Scientist: The target is the bacterial UPF0235 protein IMF03_03240: MSNQPESAVSTYVRDSDQGVVLKVQVQTRASRDEVVGPHGDALKIRITAAPVAGAANKHLLKFLAKKLKVARSQMSITSGATSRAKSIAIEGISAEEVRQRLTRKGFKI

The starting antibody Fv is: VH: QVQLQESGPGLVKPSQTLSLTCTVSAYSISSGLRVNWIRQHPGKGLEWIGYIRGSGSTKYNPSLKSRVTISRDTSKNQFSLKLSSVTAADTAVYYCARYELKHHGRSWGQGTTLTVSS VL: DIQMTQSPSSLSASVGDRVTITCRASQNIDNELAWYQQKPGKVPKPLIYSASNLQSGVPSRFSGSGSGTDFTLTISSLQPEDVATYFCHQGFITPTTFGAGTKLELK

Predicted structure:
Amino acid sequence: MSNQPESAVSTYVRDSDQGVVLKVQVQTRASRDEVVGPHGDALKIRITAAPVAGAANKHLLKFLAKKLKVARSQMSITSGATSRAKSIAIEGISAEEVRQRLTRKGFKI
Amino acid sequence: QVQLQESGPGLVKPSQTLSLTCTVSAYSISSGLRVNWIRQHPGKGLEWIGYIRGSGSTKYNPSLKSRVTISRDTSKNQFSLKLSSVTAADTAVYYCARYELKHHGRSWGQGTTLTVSS
Amino acid sequence: DIQMTQSPSSLSASVGDRVTITCRASQNIDNELAWYQQKPGKVPKPLIYSASNLQSGVPSRFSGSGSGTDFTLTISSLQPEDVATYFCHQGFITPTTFGAGTKLELK
């Protein structure tokens, strides 16, 4: 028996011990960097970087840092470093601020 | 590196407001630092009280939310915890602690004991 | 709120024994489970993060396993300095919560 969150929007970001945790599903070699939208319990994100080791991760974090108005040092990949499905811990920001900055008006699936 | 040190009155009377400070050294909190307050009741477990984010916004344990305020004073490089209307149930060791993302671990201050007694 | 049920509440073991302590979360917390060691009069010391990763400087006899709701801390060969109280802690969602602790003693 599980008690699930009431909204699909809230499933990809939560306030945790590490601060805020953002679950993402990453697609590389896209035509542009963009937040696509909710995808299961994650947020689908496209980036232009090639699927090469740490380069894609650096690109992803740079893109998200800009969108979220946080420093790179405030962010860490806590799981999925070599996987398309990743969890990213972010200090200095709330889950609500993440939702507002990533999935505000204009957000489409 | 970054060090945390709690201080407080040691003893308060029931119904008073507890006020504790967490002094930070080797790091300027104006640069952004998340600090958690956690307490440990005598011979028992740990309870998360709340935290203040690097932005200055706060989040509190719902069990304490009506009585607790966490704040910071960047000029003194300190965080503060205020807990109003204290009772004997608030007797505990109080810690400030921070999570270090790059070390995936929580650093704790030494703790300060608070006793609520008439 | 997520309740963390830790067992046993206490246990006695001999030097060299394999010790197992368990922690169950009332709902899924993925791998966001930490283990702490606390000796009398000391602050909690982190041992394990993200269910299975050793903190820096923690002896390799400590290990963690599990995901979802069921988690285990194992000490492969108990040493005298491992006498302590052990806590699990979920960092998945606020309010973050701790297990009630396991007091480990030498026989």
């Amino acid at each position: 028996m599980s008690n699930q969150p009431e909204s699909a929007v809230s499933t990809y970001v939560r306030d945790s011990d590490q601060g805020v945790v953002l679950k993402v599903q990453v697609q590389t070699r896209a035509s542009r960097d963009e937040v696509v939208g909710p995808h299961g319990d994650a947020l689908k994100i496209r980036i232009t970087a090639a699927p090469v080791a740490g380069a894609a991760n650096k690109h992803l974090l740079k893109f998200l840092a800009k969108k979220l108005k946080v420093a790179r040092s405030q962010m860490s990949i806590t799981s999925g470093a070599t996987s398309r499905a990743k969890s990213i811990a972010i200090e200095g920001i709330s889950a609500e601020e993440v939702r507002q900055r990533l999935t505000r008006k204009g957000f489409k699936i | 590196q970054v060090q945390l040190q709690e201080s407080g009155p040691g003893l308060v009377k029931p119904s008073q407001t507890l006020s504790l400070t967490c002094t930070v050294s080797a790091y300027s909190i104006s640069s952004g630092l998340r600090v958690n307050w956690i307490r440990q009741h005598p011979g028992k477990g740990l309870e998360w009280i709340g935290y203040i984010r690097g932005s200055g916004s706060t989040k509190y344990n719902p069990s304490l939310k009506s009585r607790v305020t966490i704040s910071r004073d960047t000029s003194k490089n300190q965080f503060s915890l205020k807990l109003s209307s204290v009772t004997a149930a608030d007797t505990a060791v109080y810690y400030c602690a921070r999570y270090e993302l790059k070390h995936h671990g929580r650093s704790w201050g030494q703790g300060t004991t608070l006793t609520v007694s008439s | 709120d997520i309740q963390m049920t830790q067992s046993p509440s206490s246990l006695s073991a001999s030097v060299g024994d394999r010790v197992t302590i368990t922690c169950r979360a009332s709902q899924n917390i993925d791998n966001e489970l930490a283990w702490y060691q606390q000796k009398p009069g000391k602050v909690p010391k982190p041992l394990i993060y993200s269910a299975s990763n050793l903190q820096s400087g923690v002896p390799s006899r400590f290990s963690g396993s599990g995901s979802g709701t069921d988690f285990t801390l194992t000490i492969s060969s108990l040493q005298p300095e491992d006498v302590a109280t052990y806590f699990c802690h979920q960092g998945f969602i606020t309010p973050t919560t701790f297990g009630a602790g396991t007091k480990l003693e030498l026989k």

Where do they meet?

Colleague: Mainly along the target's strand and loop from Arg14 to Gly19, and around Glu91. Numbering is sequential along each chain; H: and L: mark the antibody's heavy and light chains, and target residues have no prefix. Every structure and binding verdict here is computed, not measured.

Scientist: Do L:p.Gly91Ala and L:p.Phe92Thr, in CDR-L3, make this binder stickier?

Colleague: No, it is predicted to be less sticky. Originally, L:Gly91 pairs backbones with Asp17, while L:Phe92 rests against Arg14 and hydrogen-bonds to it through the backbone. The variant has no reliable pose, and neither change can be blamed alone.

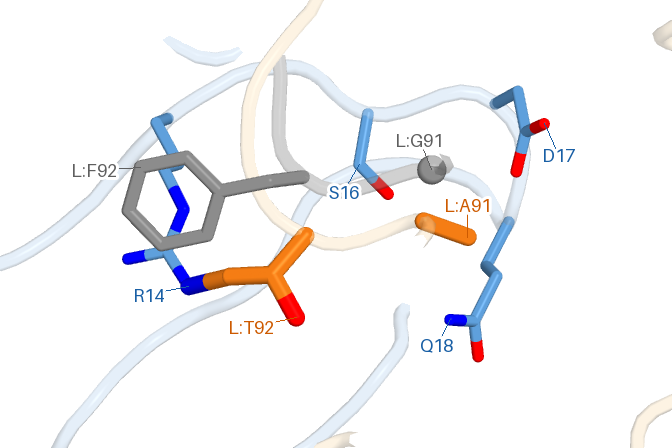
L:p.Gly91Ala and L:p.Phe92Thr near Arg14 and Asp17, with old side chains gray, new ones orange and target residues blue. In every panel, a dashed line is a polar contact in that particular model; the text follows the consensus of the predictions, so the two can differ.

Scientist: Does the variant with H:p.Tyr99Ile in CDR-H3 and L:p.Thr94Gly in CDR-L3 retain, exceed or fall short of the starting binding?

Colleague: It is predicted to fall far short. H:Tyr99 lies against Gln18, and L:Thr94 pairs backbones with Asp15 and touches Ser16. Glycine may loosen that pairing, but the variant cannot be placed with confidence.

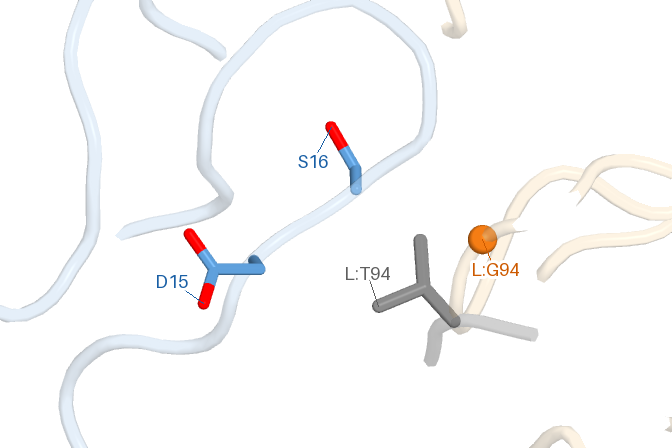
L:p.Thr94Gly beside target Asp15 and Ser16.

Scientist: Tell me what H:p.Tyr99Phe with L:p.Ile93Thr does to affinity.

Colleague: It greatly raises predicted affinity, giving a new running best. Lacking its hydroxyl, the ring moves from Gln18 to Asp17. L:Ile93 only grazes Asp15 and Ser16, and threonine makes no lasting contact. The pose shifts: H:Arg34 gains an Asp15 salt bridge and a bond to the Ser16 backbone, while H:Lys59 loses its Asp15 bridge. That rearrangement may explain the gain, which belongs to the pair.

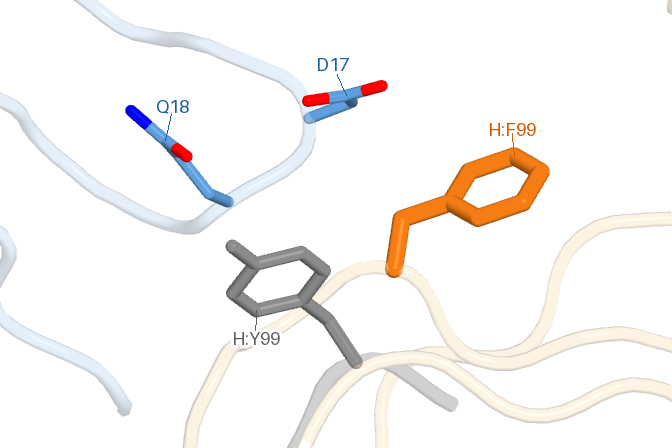
H:p.Tyr99Phe beside target Asp17 and Gln18.

Scientist: Do H:p.Gly32Asn in CDR-H1 and H:p.Arg53Tyr in CDR-H2 make it stickier?

Colleague: Yes, stickier in the prediction, and both carry forward. Where glycine has no steady partner, H:Asn32 hydrogen-bonds to Glu97 and the Gly92 backbone. H:Tyr53 gives up arginine's Asp15 salt bridge to lie along Gly92, Ile93 and Ser94, bonding to the Ile93 backbone. Together they appear to extend the hold on this second target loop.

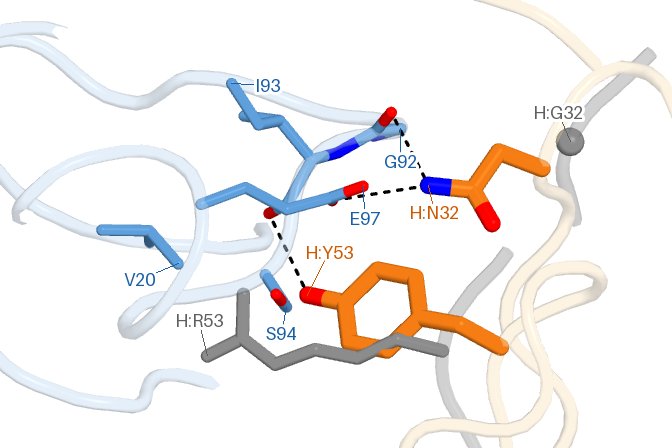
H:p.Gly32Asn and H:p.Arg53Tyr near target Gly92, Ile93, Ser94 and Glu97, with the old binder laid onto the new pose.

Scientist: How does H:p.Arg34Pro, in CDR-H1, compare with the running best?

Colleague: Its predicted binding falls short. Arginine hydrogen-bonds to the backbone of Ser16 and Asp17; proline, which cannot donate such bonds, just sits against Gln18 and Gly19. The pose shifts and H:Tyr51 loses Asp15, apparently outweighing new contacts at Glu91.

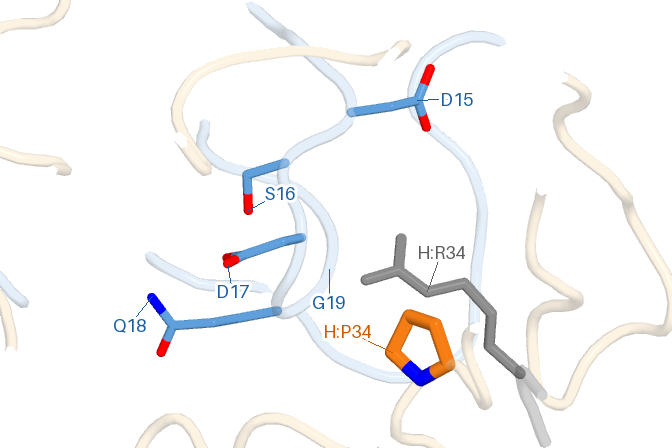
H:p.Arg34Pro beside the target stretch from Asp15 to Gly19.

Scientist: What does H:p.Glu100Arg, in CDR-H3, do to affinity?

Colleague: It leaves predicted affinity about unchanged and is not kept. Glutamate sits against the like-charged Glu91, whereas arginine forms a salt bridge with it. However, H:Asn32 loses Gly92, which may cancel the benefit.

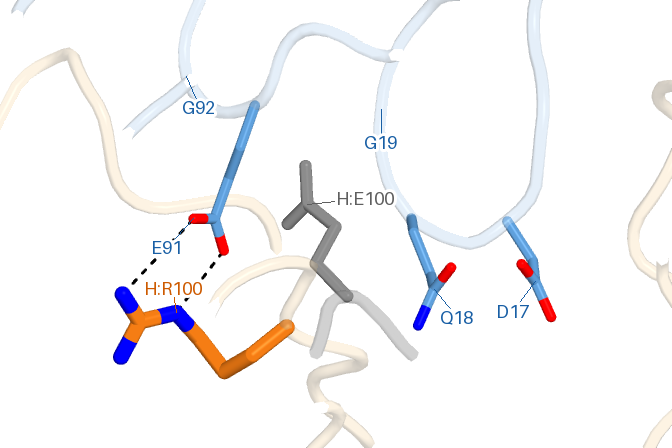
H:p.Glu100Arg near target Asp17, Gln18 and Glu91.

Scientist: Does L:p.Asp30Glu, in CDR-L1, make the binder stickier?

Colleague: No, about equally sticky as modelled, so aspartate stays. It only brushes Arg14, while the longer glutamate reaches it for a salt bridge. Competition from water may leave that bridge worth little.

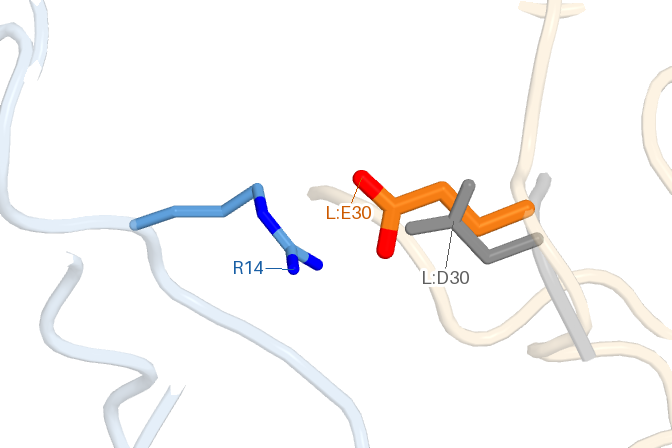
L:p.Asp30Glu beside target Arg14.

Scientist: With H:p.Arg34Ser and L:p.Phe92Glu, does binding match, exceed or fall short of the running best?

Colleague: It falls far short in the prediction. No dependable pose emerges, so I can only infer why: serine is probably too short for arginine's bonds to Ser16 and Asp17, and glutamate, despite complementing Arg14 in charge, lacks the ring that lies against it.

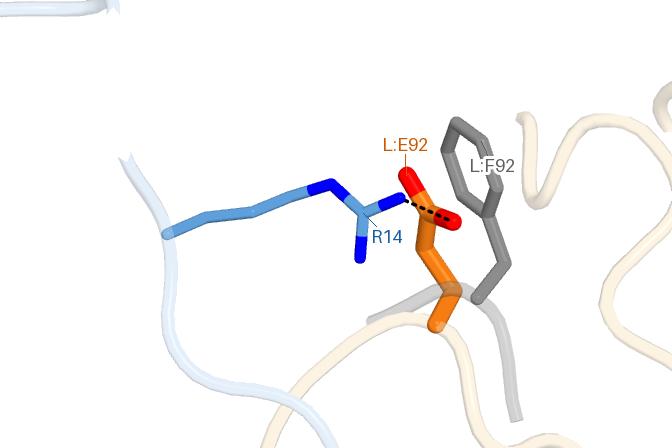
L:p.Phe92Glu beside target Arg14.

Scientist: Tell me what L:p.Glu32Trp, in CDR-L1, does to affinity.

Colleague: It raises predicted affinity, and this variant becomes the running best. Glutamate's salt bridge to Arg14 and hydrogen bond to Ser16 give way to an indole spread across Ser16, Gln18, Val21 and Thr78. Covering this partly nonpolar patch seems worth more than those polar links. H:Arg34 also regains its Asp15 salt bridge.

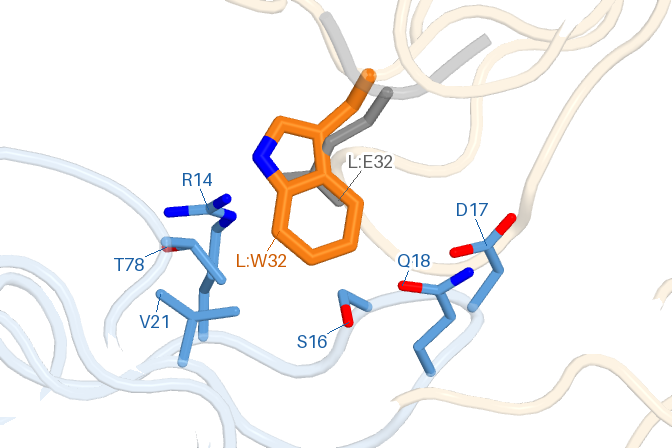
L:p.Glu32Trp among target Arg14, Ser16, Gln18, Val21 and Thr78.

Scientist: On this background, does H:p.Glu100Arg make it stickier?

Colleague: No, it is predicted to be about equally sticky, and glutamate stays. Arginine preserves the backbone bond to Gln18 and again bridges to Glu91, but H:Arg98 loses its own bridge there. One arginine seems simply to replace another.

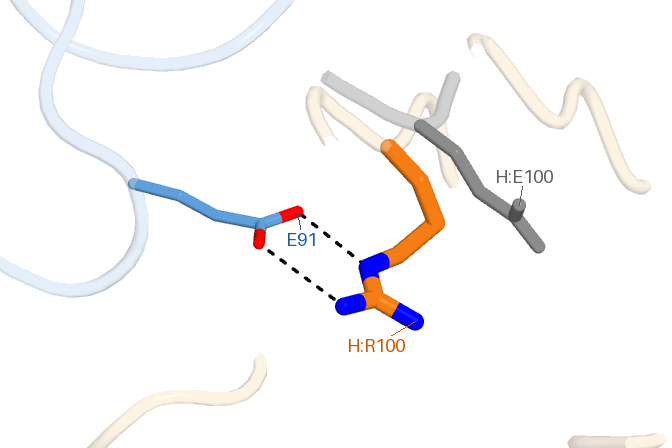
H:p.Glu100Arg beside target Glu91.

Scientist: Where does the variant with H:p.Asn32Ser and the CDR-H2 change H:p.Tyr51Leu stand against the running best?

Colleague: Its computed binding falls far short. Asparagine touches Gln74 and Gly92, while the shorter serine finds no steady partner. Tyrosine rests on Asp15 and hydrogen-bonds to it; leucine, with no hydroxyl, only skims Ser16 and Asp17. H:Arg34 also switches its salt bridge from Asp15 to Glu91. Releasing Asp15 is a plausible cause, though the two changes are not separated.

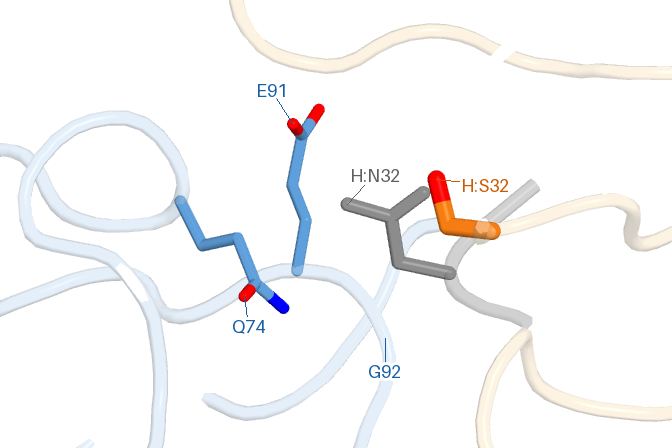
H:p.Asn32Ser near target Gln74, Glu91 and Gly92.

Scientist: What do H:p.Tyr53Ile and the CDR-L3 change L:p.Thr96Val do to affinity?

Colleague: They leave modelled affinity about the same and are not carried forward. Isoleucine loses tyrosine's hydrogen bond to the Gly92 backbone but lies against Gly92 and Ile93. Valine, shaped like threonine, keeps the Asp17 contact. Fit may matter more here than the hydroxyls.

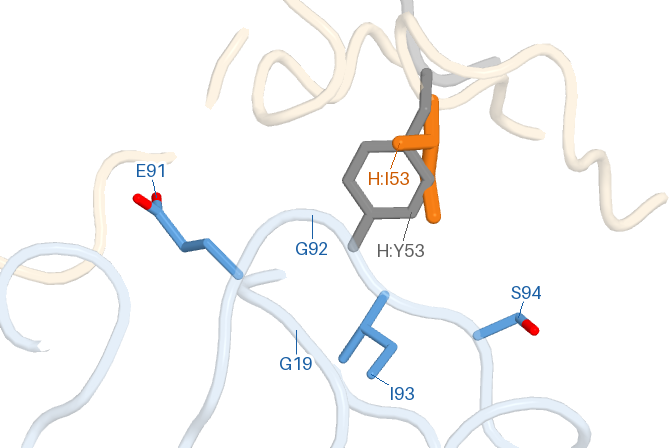
H:p.Tyr53Ile near target Gly92 and Ile93.

Scientist: Do H:p.Tyr51Arg and H:p.Tyr53His make it stickier?

Colleague: No, far less sticky by prediction. The tyrosines hydrogen-bond to Asp15 and the Gly92 backbone, respectively. Arginine might seem a natural partner for Asp15, but with H:Arg34 and H:Lys59 already there, it could crowd in too much positive charge. Without a trustworthy pose, that remains a guess.

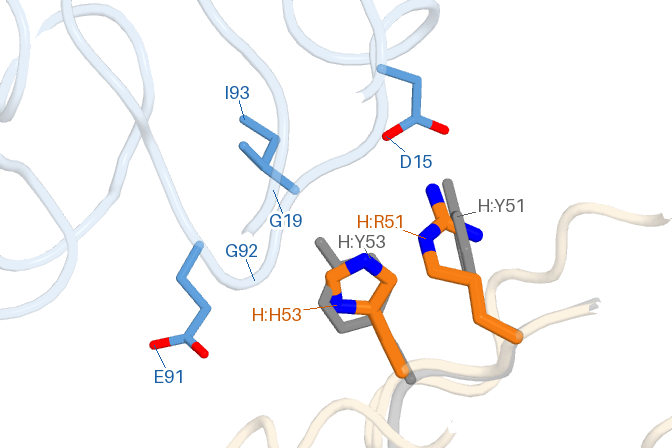
H:p.Tyr51Arg and H:p.Tyr53His near target Asp15 and Gly92, with the variant laid onto the earlier design's pose.

Scientist: Does the variant with H:p.Ser57Thr, in CDR-H2, and L:p.Phe92Tyr retain, exceed or fall short of the running best's binding?

Colleague: It is predicted to retain it, and neither change is kept. Threonine hydrogen-bonds to Glu97 where serine has no stable contact, and tyrosine meets Arg14 as phenylalanine does. Losses elsewhere, including the bridge from H:Arg34 to Asp15, may offset the new bond.

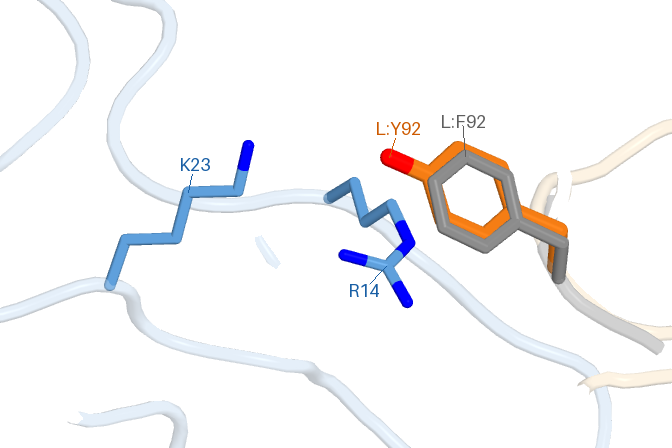
L:p.Phe92Tyr near target Arg14 and Lys23.

Scientist: Tell me what H:p.Arg34Pro with L:p.Thr94Val does to affinity.

Colleague: It lowers predicted affinity. Valine preserves threonine's contact and backbone pairing with Asp15. Proline again settles against Gln18 and Gly19, forfeiting arginine's links to Asp15, Ser16 and Asp17. It is the likelier cause, since it also fares worse alone on an earlier background.

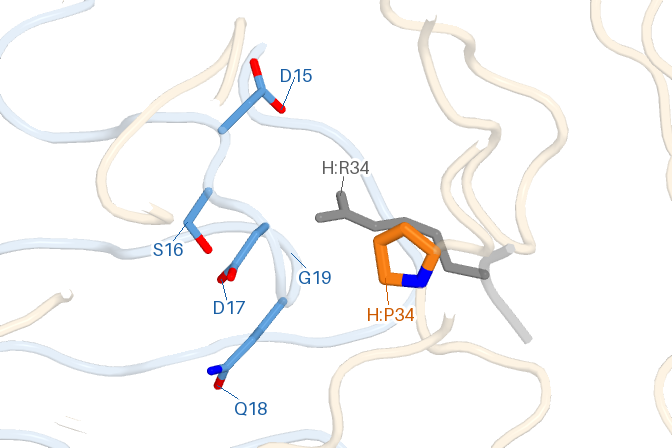
H:p.Arg34Pro near target Asp15, Ser16, Asp17, Gln18 and Gly19.

Scientist: Which design is best overall?

Colleague: The one carrying H:p.Gly32Asn, H:p.Arg53Tyr, H:p.Tyr99Phe, L:p.Glu32Trp and L:p.Ile93Thr. Its interface is confidently modelled, and it is predicted to bind far better than the start. Its sequence is: VH: QVQLQESGPGLVKPSQTLSLTCTVSAYSISSNLRVNWIRQHPGKGLEWIGYIYGSGSTKYNPSLKSRVTISRDTSKNQFSLKLSSVTAADTAVYYCARFELKHHGRSWGQGTTLTVSS VL: DIQMTQSPSSLSASVGDRVTITCRASQNIDNWLAWYQQKPGKVPKPLIYSASNLQSGVPSRFSGSGSGTDFTLTISSLQPEDVATYFCHQGFTTPTTFGAGTKLELK

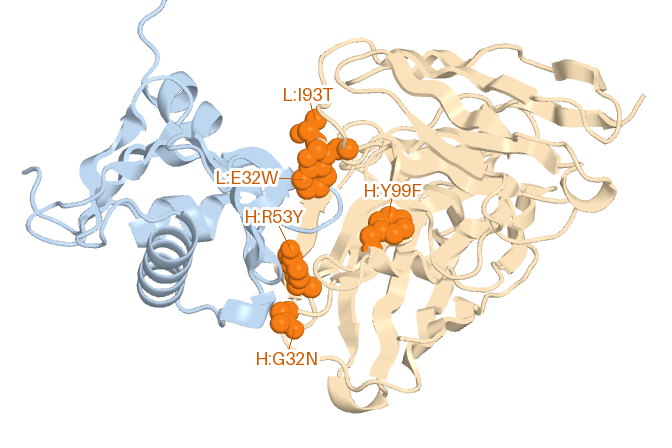
The whole final complex, with the target pale blue, the binder pale orange and side chains that differ from the start as orange spheres.

Scientist: So what does this target want from a binder?

Colleague: The predictions favor a close hold on Arg14 through Gln18. Asp15 takes positive charges from H:Arg34 and H:Lys59 and a hydrogen bond from H:Tyr51, with H:Arg34 also bonding to the neighboring backbone. Asp17 meets the charge of H:Arg106 and the ring of H:Phe99. L:Gly91 and L:Thr94 pair with the target backbone, and either phenylalanine or tyrosine at L:92 suits Arg14.

Around that core, they favor covering surface: tryptophan at L:32 over Val21 and Thr78, H:Leu101 against Met75 and Ala89, and asparagine at H:32 with a bulky residue at H:53 by Gly92. Isoleucine at H:53 and valine at L:96 are tolerated together, while added salt bridges from H:100 or L:30 bring no clear gain.

They disfavor proline at H:34. From paired changes only, they also argue against serine at H:32 or H:34, leucine or arginine at H:51, histidine at H:53, losing the ring at H:99 or L:92, alanine at L:91 and glycine at L:94.